User: The target is an HTH cro/C1-type domain-containing protein.
Target sequence: MARSRNRTYSRYTQHALNLLGSLLRASRIERKVSTQALAERAGISRDLLYRIEKGDPRCEIGVVFELAAILGVSLFEPDVGALQKHGREIEDRLTLLPKTVHAPRDEVKDDF
Starting antibody Fv, numbered sequentially along each chain: VH: EVKLVESGGGLVQPGGSLKLSCAASGITISDYAMSWVRQTPEKRLEWVAYISSEDGFDYYPDTVKGRFTISRDNAKNSLYLQMSSLRSEDTAMYYCAREGKGGKDDVGMDVWGAGTTVTVSS VL: DIQMTQSPSSLSASLGGKVTITCKASQDIVGDLAWYQHKPGKGPRLLIQYANKLLPDIPSRFTGSGSGRDYSFSISNLEPEDIAIYYCLQYDELFTFGGGTQLEIK

Computed backbone of the complex, before any changes:
């Protein structure tokens, strides 16, 4: 039952999480959506919504993405079609990558 | 059926410490966010602490931040408020309160105790 | 921090009458507002959430309205049991109570 609640994150990660939480809150207010209405729409508690808006790193990523979708906040792309196109491009890259990384060779070490 | 009972209030000197307890019955407090709210002698209500149902996520207003700590003991089904560096303006009736669940029936603080009095005086 | 300004601080009204209490938030709270009744010896009682939704078992003579920053609470057909202090609470960003309104029945 032990949790990783004491996990340490970089300053960059913490700032990014705070930014995302603030963006979701700002978008919710701009759209005139109450915390209660958003929590009901997303099927979550207001407690979890408060945590997400404050940048808590332990929130489920699926919930965070769903809130962004409900509020019209673009994560990666502005719509489903653009997401699908970008996803296909990444899949194409994956099929072109080597299956095995080349092992380092035993050569003279005075290189690079 | 759901009942919250505060205890641990009393008279303390400025700069002193006190720990309040809130015993719950009829619910499992680890399933809910919980708060402490106080009523001053001037009859103002002030929220002073919030603890998420998820451990390690707690909030305080600036007036008590660094001096008050909310915690819970799930085995005892109890909520606590550790108060330190007490000031005369901390004199109040202290209530514990349960936050509502999410979804359609989610409400603010819907279940309250009857309170315990803290007096900070020379 | 969101500030809540509640008016008036006290009221006196006749049985069977109607009173109105207002709360103004320092910023848009998008309807995240509740109304509480508080009587001595007990914890506050939640009457209204969502600015205008009565909780079960609360008489319909209690009403709430408002949006944005401006909210109102009314009690009609006043009864002696309505003597209490009434508070608004914003819960859009953590919690801020209004200053309270003491209701007396003359």

All structures and binding outcomes here come from computation rather than experiment.

The first step is L:E93D (H: and L: mark the antibody's heavy and light chains; unprefixed residues are the target's). In CDR-L3, L:E93 forms salt bridges with R25 and K54. What does shortening it do?

Model: It is predicted to be helpful, making this the current lead. L:D93 keeps the K54 bridge and rests against R25 without bridging it, while L:F95 now meets the target's Y50. The shorter acid may let the loop settle closer.

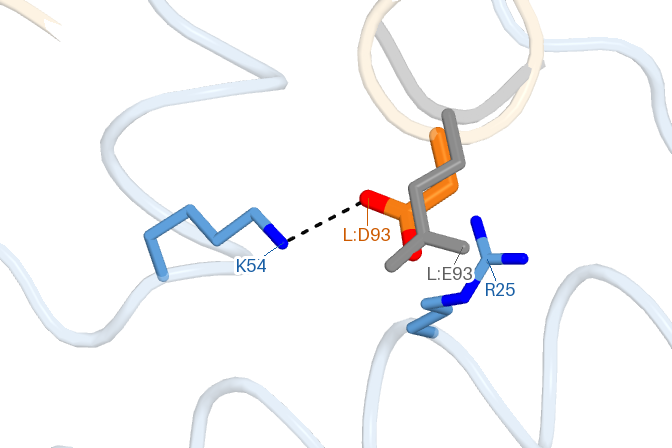
L:E93D beside R25 and K54, with the old side chain gray, the new one orange and target residues blue. Here and below, any dashes link polar atoms that lie close in one sampled model; the discussion ignores those that don't recur across predictions.

User: Next is H:D58E, at a CDR-H2 position with no lasting target contact.

Model: The mutation is predicted to be harmless but brings no gain, so the current lead stays. The glutamate finds no steady partner either.

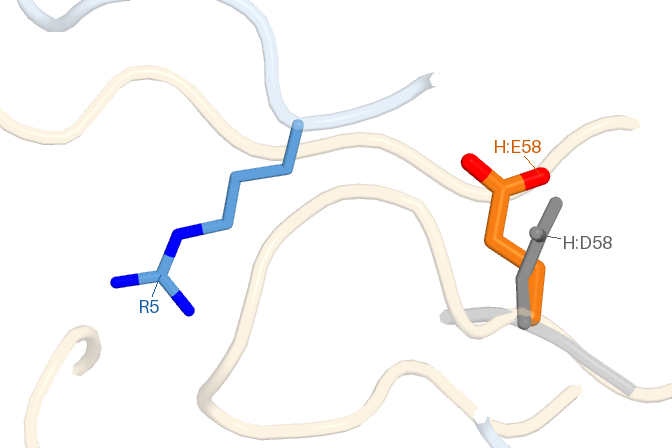
H:D58E with R5.

User: What about H:S52Y, H:F57K and L:D93L together? H:S52 hydrogen-bonds to D47, H:F57 lies against R51 and D56, and L:D93 meets R25 and K54.

Model: This underperforms badly in silico, and no reliable binding pose emerges. Crowding near D47 or losing the acid beside K54 could be responsible, but the mutations cannot be separated.

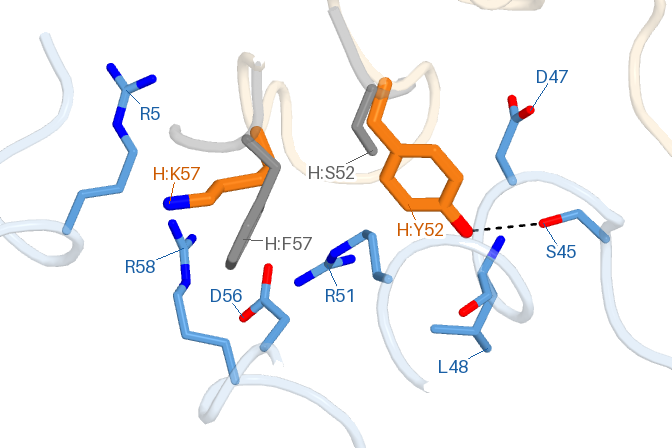
H:S52Y and H:F57K near D47, R51, D56 and R58.

User: Now H:G102R with L:F95Y. The CDR-H3 glycine grazes S45 and R46, and L:F95 touches the target's Y50.

Model: The pair is predicted to be harmless and is not kept. H:R102 leans on S45, L:Y95 only brushes R46 and Y50, and H:D106 gains a hydrogen bond to the R46 backbone. These small shifts apparently add up to little.

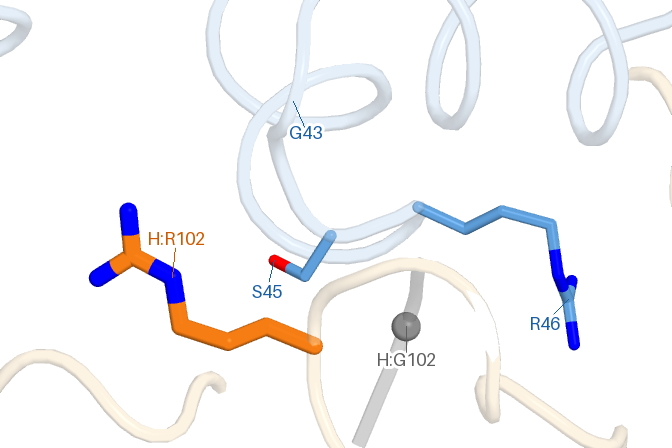
H:G102R near G43, S45 and R46.

User: H:G108, also in CDR-H3, hardly reaches R46. How does H:G108A fare?

Model: It ties with the current lead in silico, and the lead stands. Alanine is just as marginal to R46, so its methyl seems to fit without contributing.

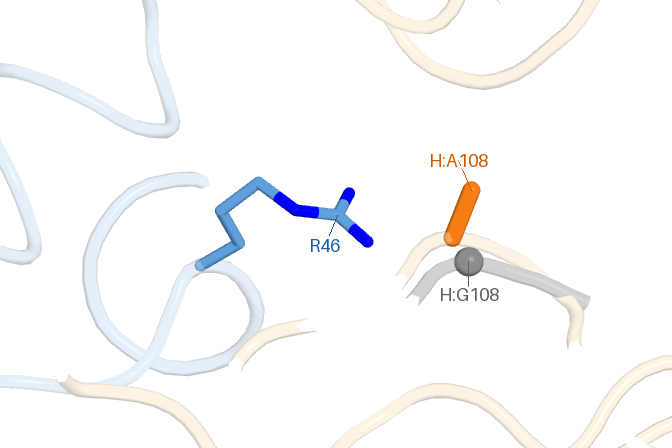
H:G108A near R46.

User: Take H:S53G, L:D28G and L:D93Y. H:S53 hydrogen-bonds to D47 through side chain and backbone. L:D28, in CDR-L1, touches I29 and bridges K32, while L:D93 bridges K54.

Model: The combination is predicted to be very harmful, leaving no trustworthy pose. It removes a hydroxyl and acids that all had partners on the target, and any of those losses might matter.

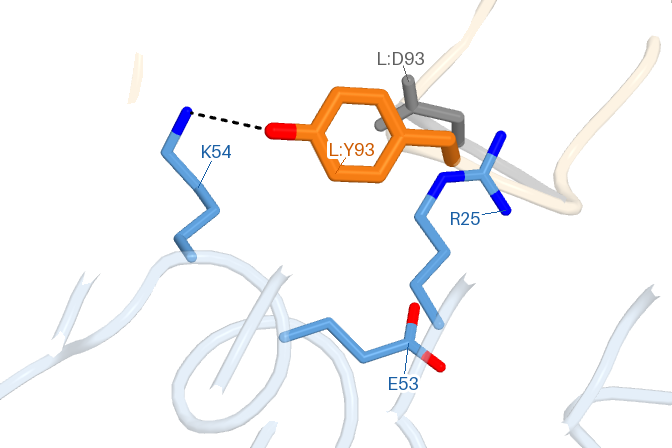
L:D93Y with R25, E53 and K54.

User: The next step combines H:D55N, H:G108T and L:D92E. H:D55 makes a backbone hydrogen bond to R58, and H:G108 skims R46. L:D92 bridges R25 and R28, with a backbone hydrogen bond to R25.

Model: It outperforms the current lead in silico, and all three mutations carry forward. H:N55 keeps the R58 bond, and H:T108 still only skims R46. L:E92 gives up the backbone bond but holds its bridges and reaches I29, though it nears the like-charged E53. L:D93 also gains a bridge to R25. Better pairing with these arginines may contribute, but no mutation can be credited alone.

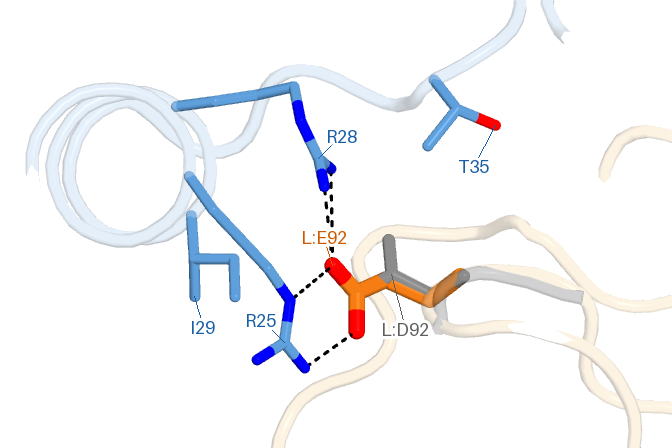
L:D92E among R25, R28, I29 and T35.

User: How about L:D32T with L:F95V? In CDR-L1, L:D32 bridges R28, lies against S34 and T35, and hydrogen-bonds to the side chain and backbone of T35. L:F95 now just grazes the target's Y50.

Model: The pair underperforms severely in silico, with no dependable pose. Threonine lacks aspartate's charge and reach, which makes L:D32T the likelier cause, though L:F95V may share the blame.

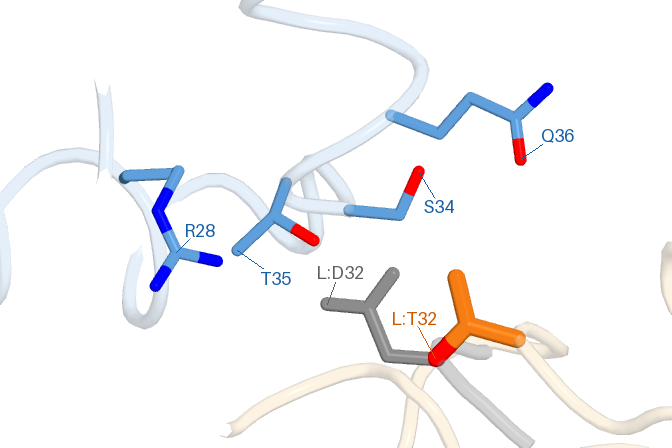
L:D32T with R28, S34, T35 and Q36.

User: And L:D32R alone, replacing the same acid beside R28 and T35?

Model: That is predicted to be highly harmful, and the model cannot place the antibody with confidence. A long, positive side chain probably repels R28 and cannot accept the hydrogen bonds that T35 offers.

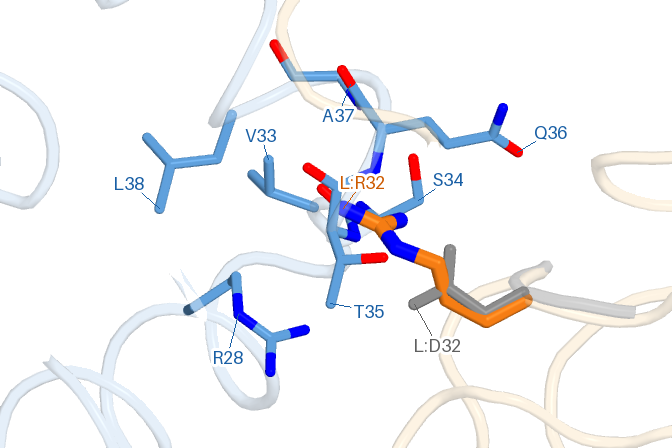
L:D32R laid onto the earlier design's pose, near R28, S34, T35 and Q36.

User: Then L:D28S with L:D32S. The first aspartate meets I29 and K32, the second R28, S34 and T35.

Model: In silico, this underperforms by a wide margin. L:S28 has no stable contact, L:S32 barely reaches S34 and T35, and L:E92 loses I29. Serines seem too short, and lack the charge, to hold this basic patch.

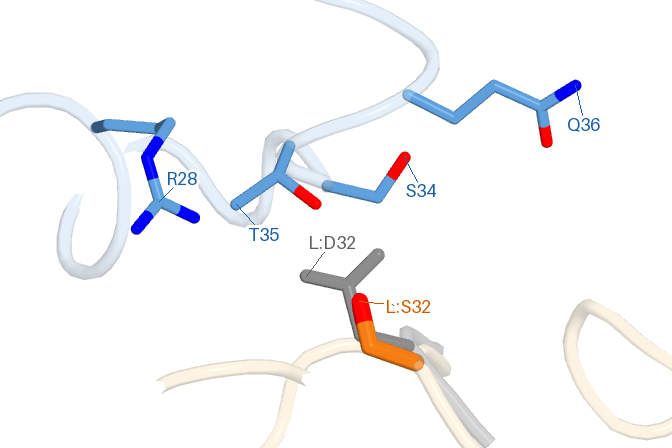
L:D32S with R28, S34, T35 and Q36.

User: What of L:Y50D with L:L94V? L:Y50, in CDR-L2, rests on Q36, and L:L94, in CDR-L3, on K54.

Model: They are predicted to be harmless, without displacing the current lead. L:D50 keeps Q36 and adds a salt bridge to R46, while L:V94 nearly loses K54. H:E54 now bridges R51, and H:N55 hydrogen-bonds to R51 and D56. The contacts do not explain why these additions yield no gain.

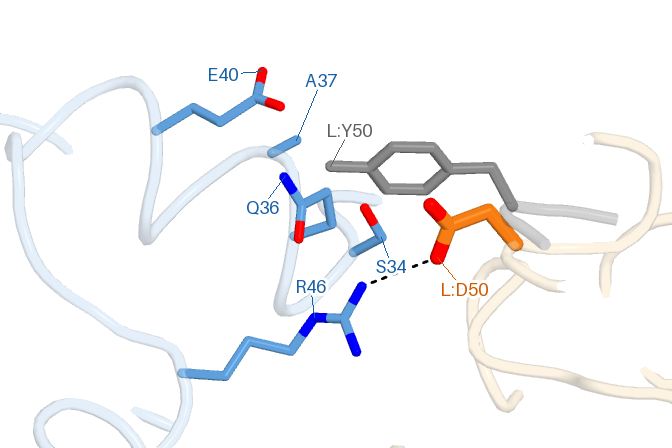
L:Y50D near Q36, E40 and R46.

User: Consider H:F57Y, H:D106W and L:Y91K. H:F57 sits against D56 and R58, and H:D106 bridges R46. L:Y91 lies against R46 and makes a backbone hydrogen bond to the target's Y50.

Model: The set is predicted to be strongly harmful. H:Y57 adds hydrogen bonds to D56 and R58, and H:W106 spreads over Q36, A39, S45 and R46. But the H:D106 salt bridge is gone, and L:K91 puts a positive charge beside R46. Poorer charge matching there plausibly outweighs the added contact.

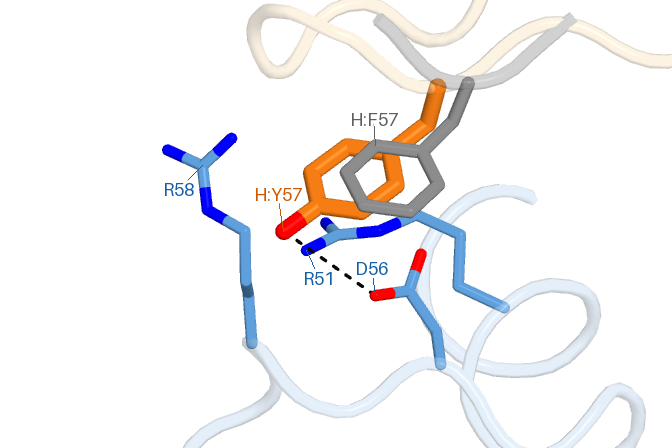
H:F57Y with R51, D56 and R58.

User: Next come H:F57K and L:E92D. The ring touches D56 and R58, and the glutamate bridges R25 and R28 and touches I29.

Model: The result is level in silico, so the current lead remains. H:K57 lies against R51, which gains a hydrogen bond from H:S52 and a bridge from H:E54. L:D92 keeps its bridges and recovers the backbone bond, while the H:N55 bond to R58 and the L:D93 bridge to R25 disappear. Gains may offset losses. This also suggests that H:F57K alone does not explain the earlier loss of the pose.

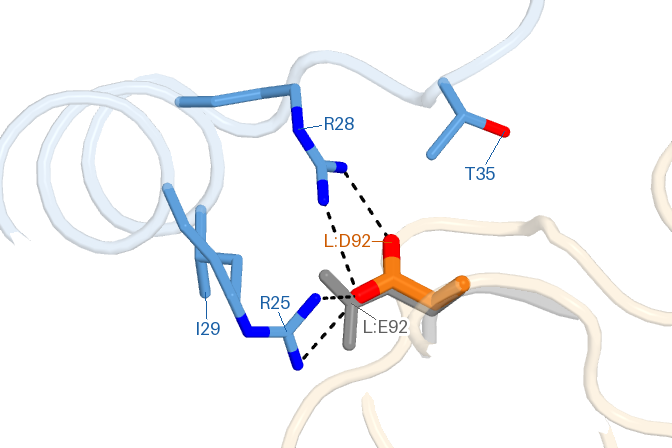
L:E92D among R25, R28, I29 and T35.

User: In CDR-H1, H:A33 sits against D47. What happens with H:A33F?

Model: It underperforms sharply in silico, even though the ring touches R46, D47 and the target's Y50. The space probably suits only a small residue, with a ring disturbing the polar pairings around R46 and D47.

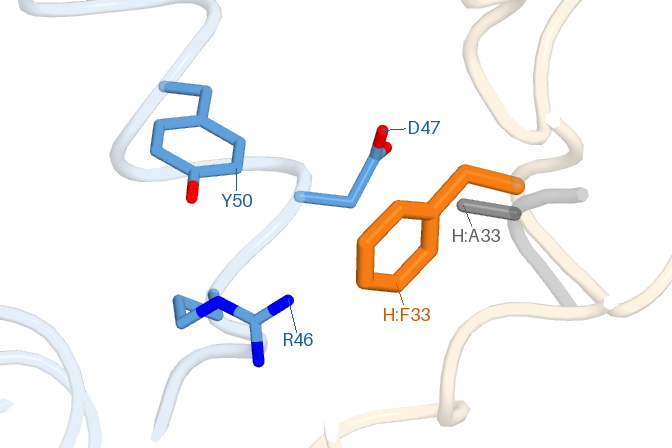
H:A33F with R46, D47 and Y50.

User: Now H:G102Y, L:D32E and L:E92D. H:G102 brushes S45, L:D32 holds R28, S34 and T35, and L:E92 meets R25, R28 and I29.

Model: This step is predicted to be harmful, though less drastically. H:Y102 finds no steady contact. L:E32 keeps its T35 bonds and reaches the Q36 backbone, but bridges R46 instead of R28. L:D92 retains its bridges, yet H:S52 loses its bond to D47, L:D93 loses its R25 bridge, and H:D105 approaches the like-charged E40. The longer acid at L:32 may shift the fit, though the other mutations could contribute.

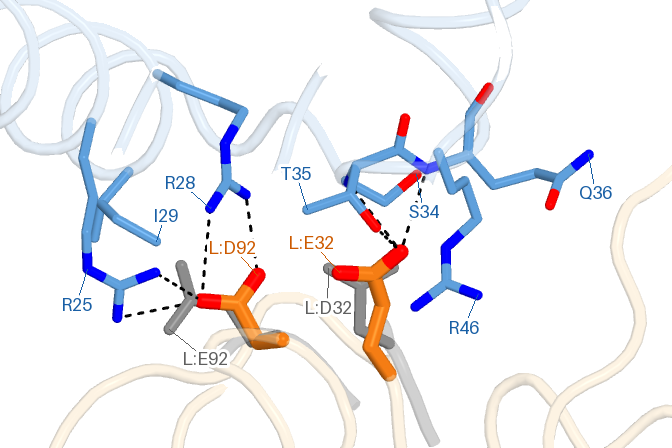
L:D32E and L:E92D near R25, R28, T35, Q36 and R46.

User: How do L:Y50Q and L:L94M fare? The tyrosine rests on Q36 and the leucine on K54.

Model: Together they are predicted to be helpful and become the current lead. L:Q50 stays against Q36, L:M94 lies on the target's Y50, and H:V107 gains a backbone hydrogen bond to R46. Flexible methionine may reach that ring as leucine and valine do not, but neither mutation is tested alone.

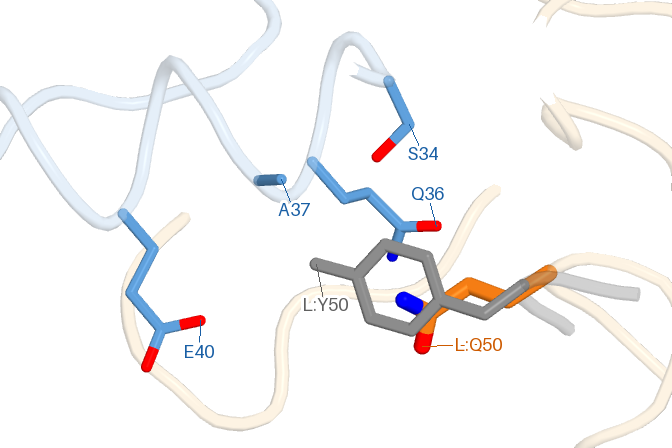
L:Y50Q near S34, Q36, A37 and E40.

User: Which design is best overall, and what does this target want?

Model: That last design, which far outperforms the start in silico and has a confidently modelled interface. It carries H:D55N, H:G108T, L:Y50Q, L:D92E, L:E93D and L:L94M.

Final sequence: VH: EVKLVESGGGLVQPGGSLKLSCAASGITISDYAMSWVRQTPEKRLEWVAYISSENGFDYYPDTVKGRFTISRDNAKNSLYLQMSSLRSEDTAMYYCAREGKGGKDDVTMDVWGAGTTVTVSS VL: DIQMTQSPSSLSASLGGKVTITCKASQDIVGDLAWYQHKPGKGPRLLIQQANKLLPDIPSRFTGSGSGRDYSFSISNLEPEDIAIYYCLQYEDMFTFGGGTQLEIK

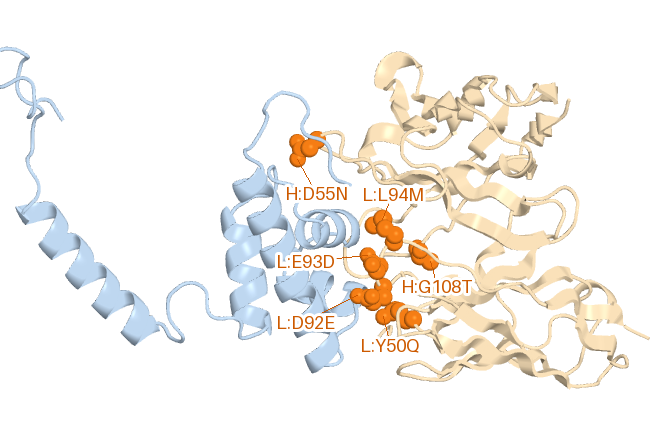
The final complex, with the target pale blue, the binder pale orange and side chains that differ from the start as orange spheres.

The predictions favor acids facing the target's basic residues: L:D28 at K32, either aspartate or glutamate at L:92 for R25 and R28, the short L:D93 at R25 and K54, and H:E99 and H:D106 at R46. They also favor aspartate at L:32, which hydrogen-bonds to T35; every design replacing it fares worse.

Around D47, they favor a small H:A33 and the hydroxyls of H:Y50, H:S52 and H:S53. Further contact comes from L:V30 against the K32 to S34 loop, L:Y91 at Q36 and R46, and the pairing of L:Q50 at Q36 with L:M94 on the target's Y50. H:57, H:58 and H:108 appear more tolerant.

The predictions argue against bulk beside D47, positive charge at L:32 and probably L:91, and trading paired acids for neutral residues, however much extra surface the replacement touches.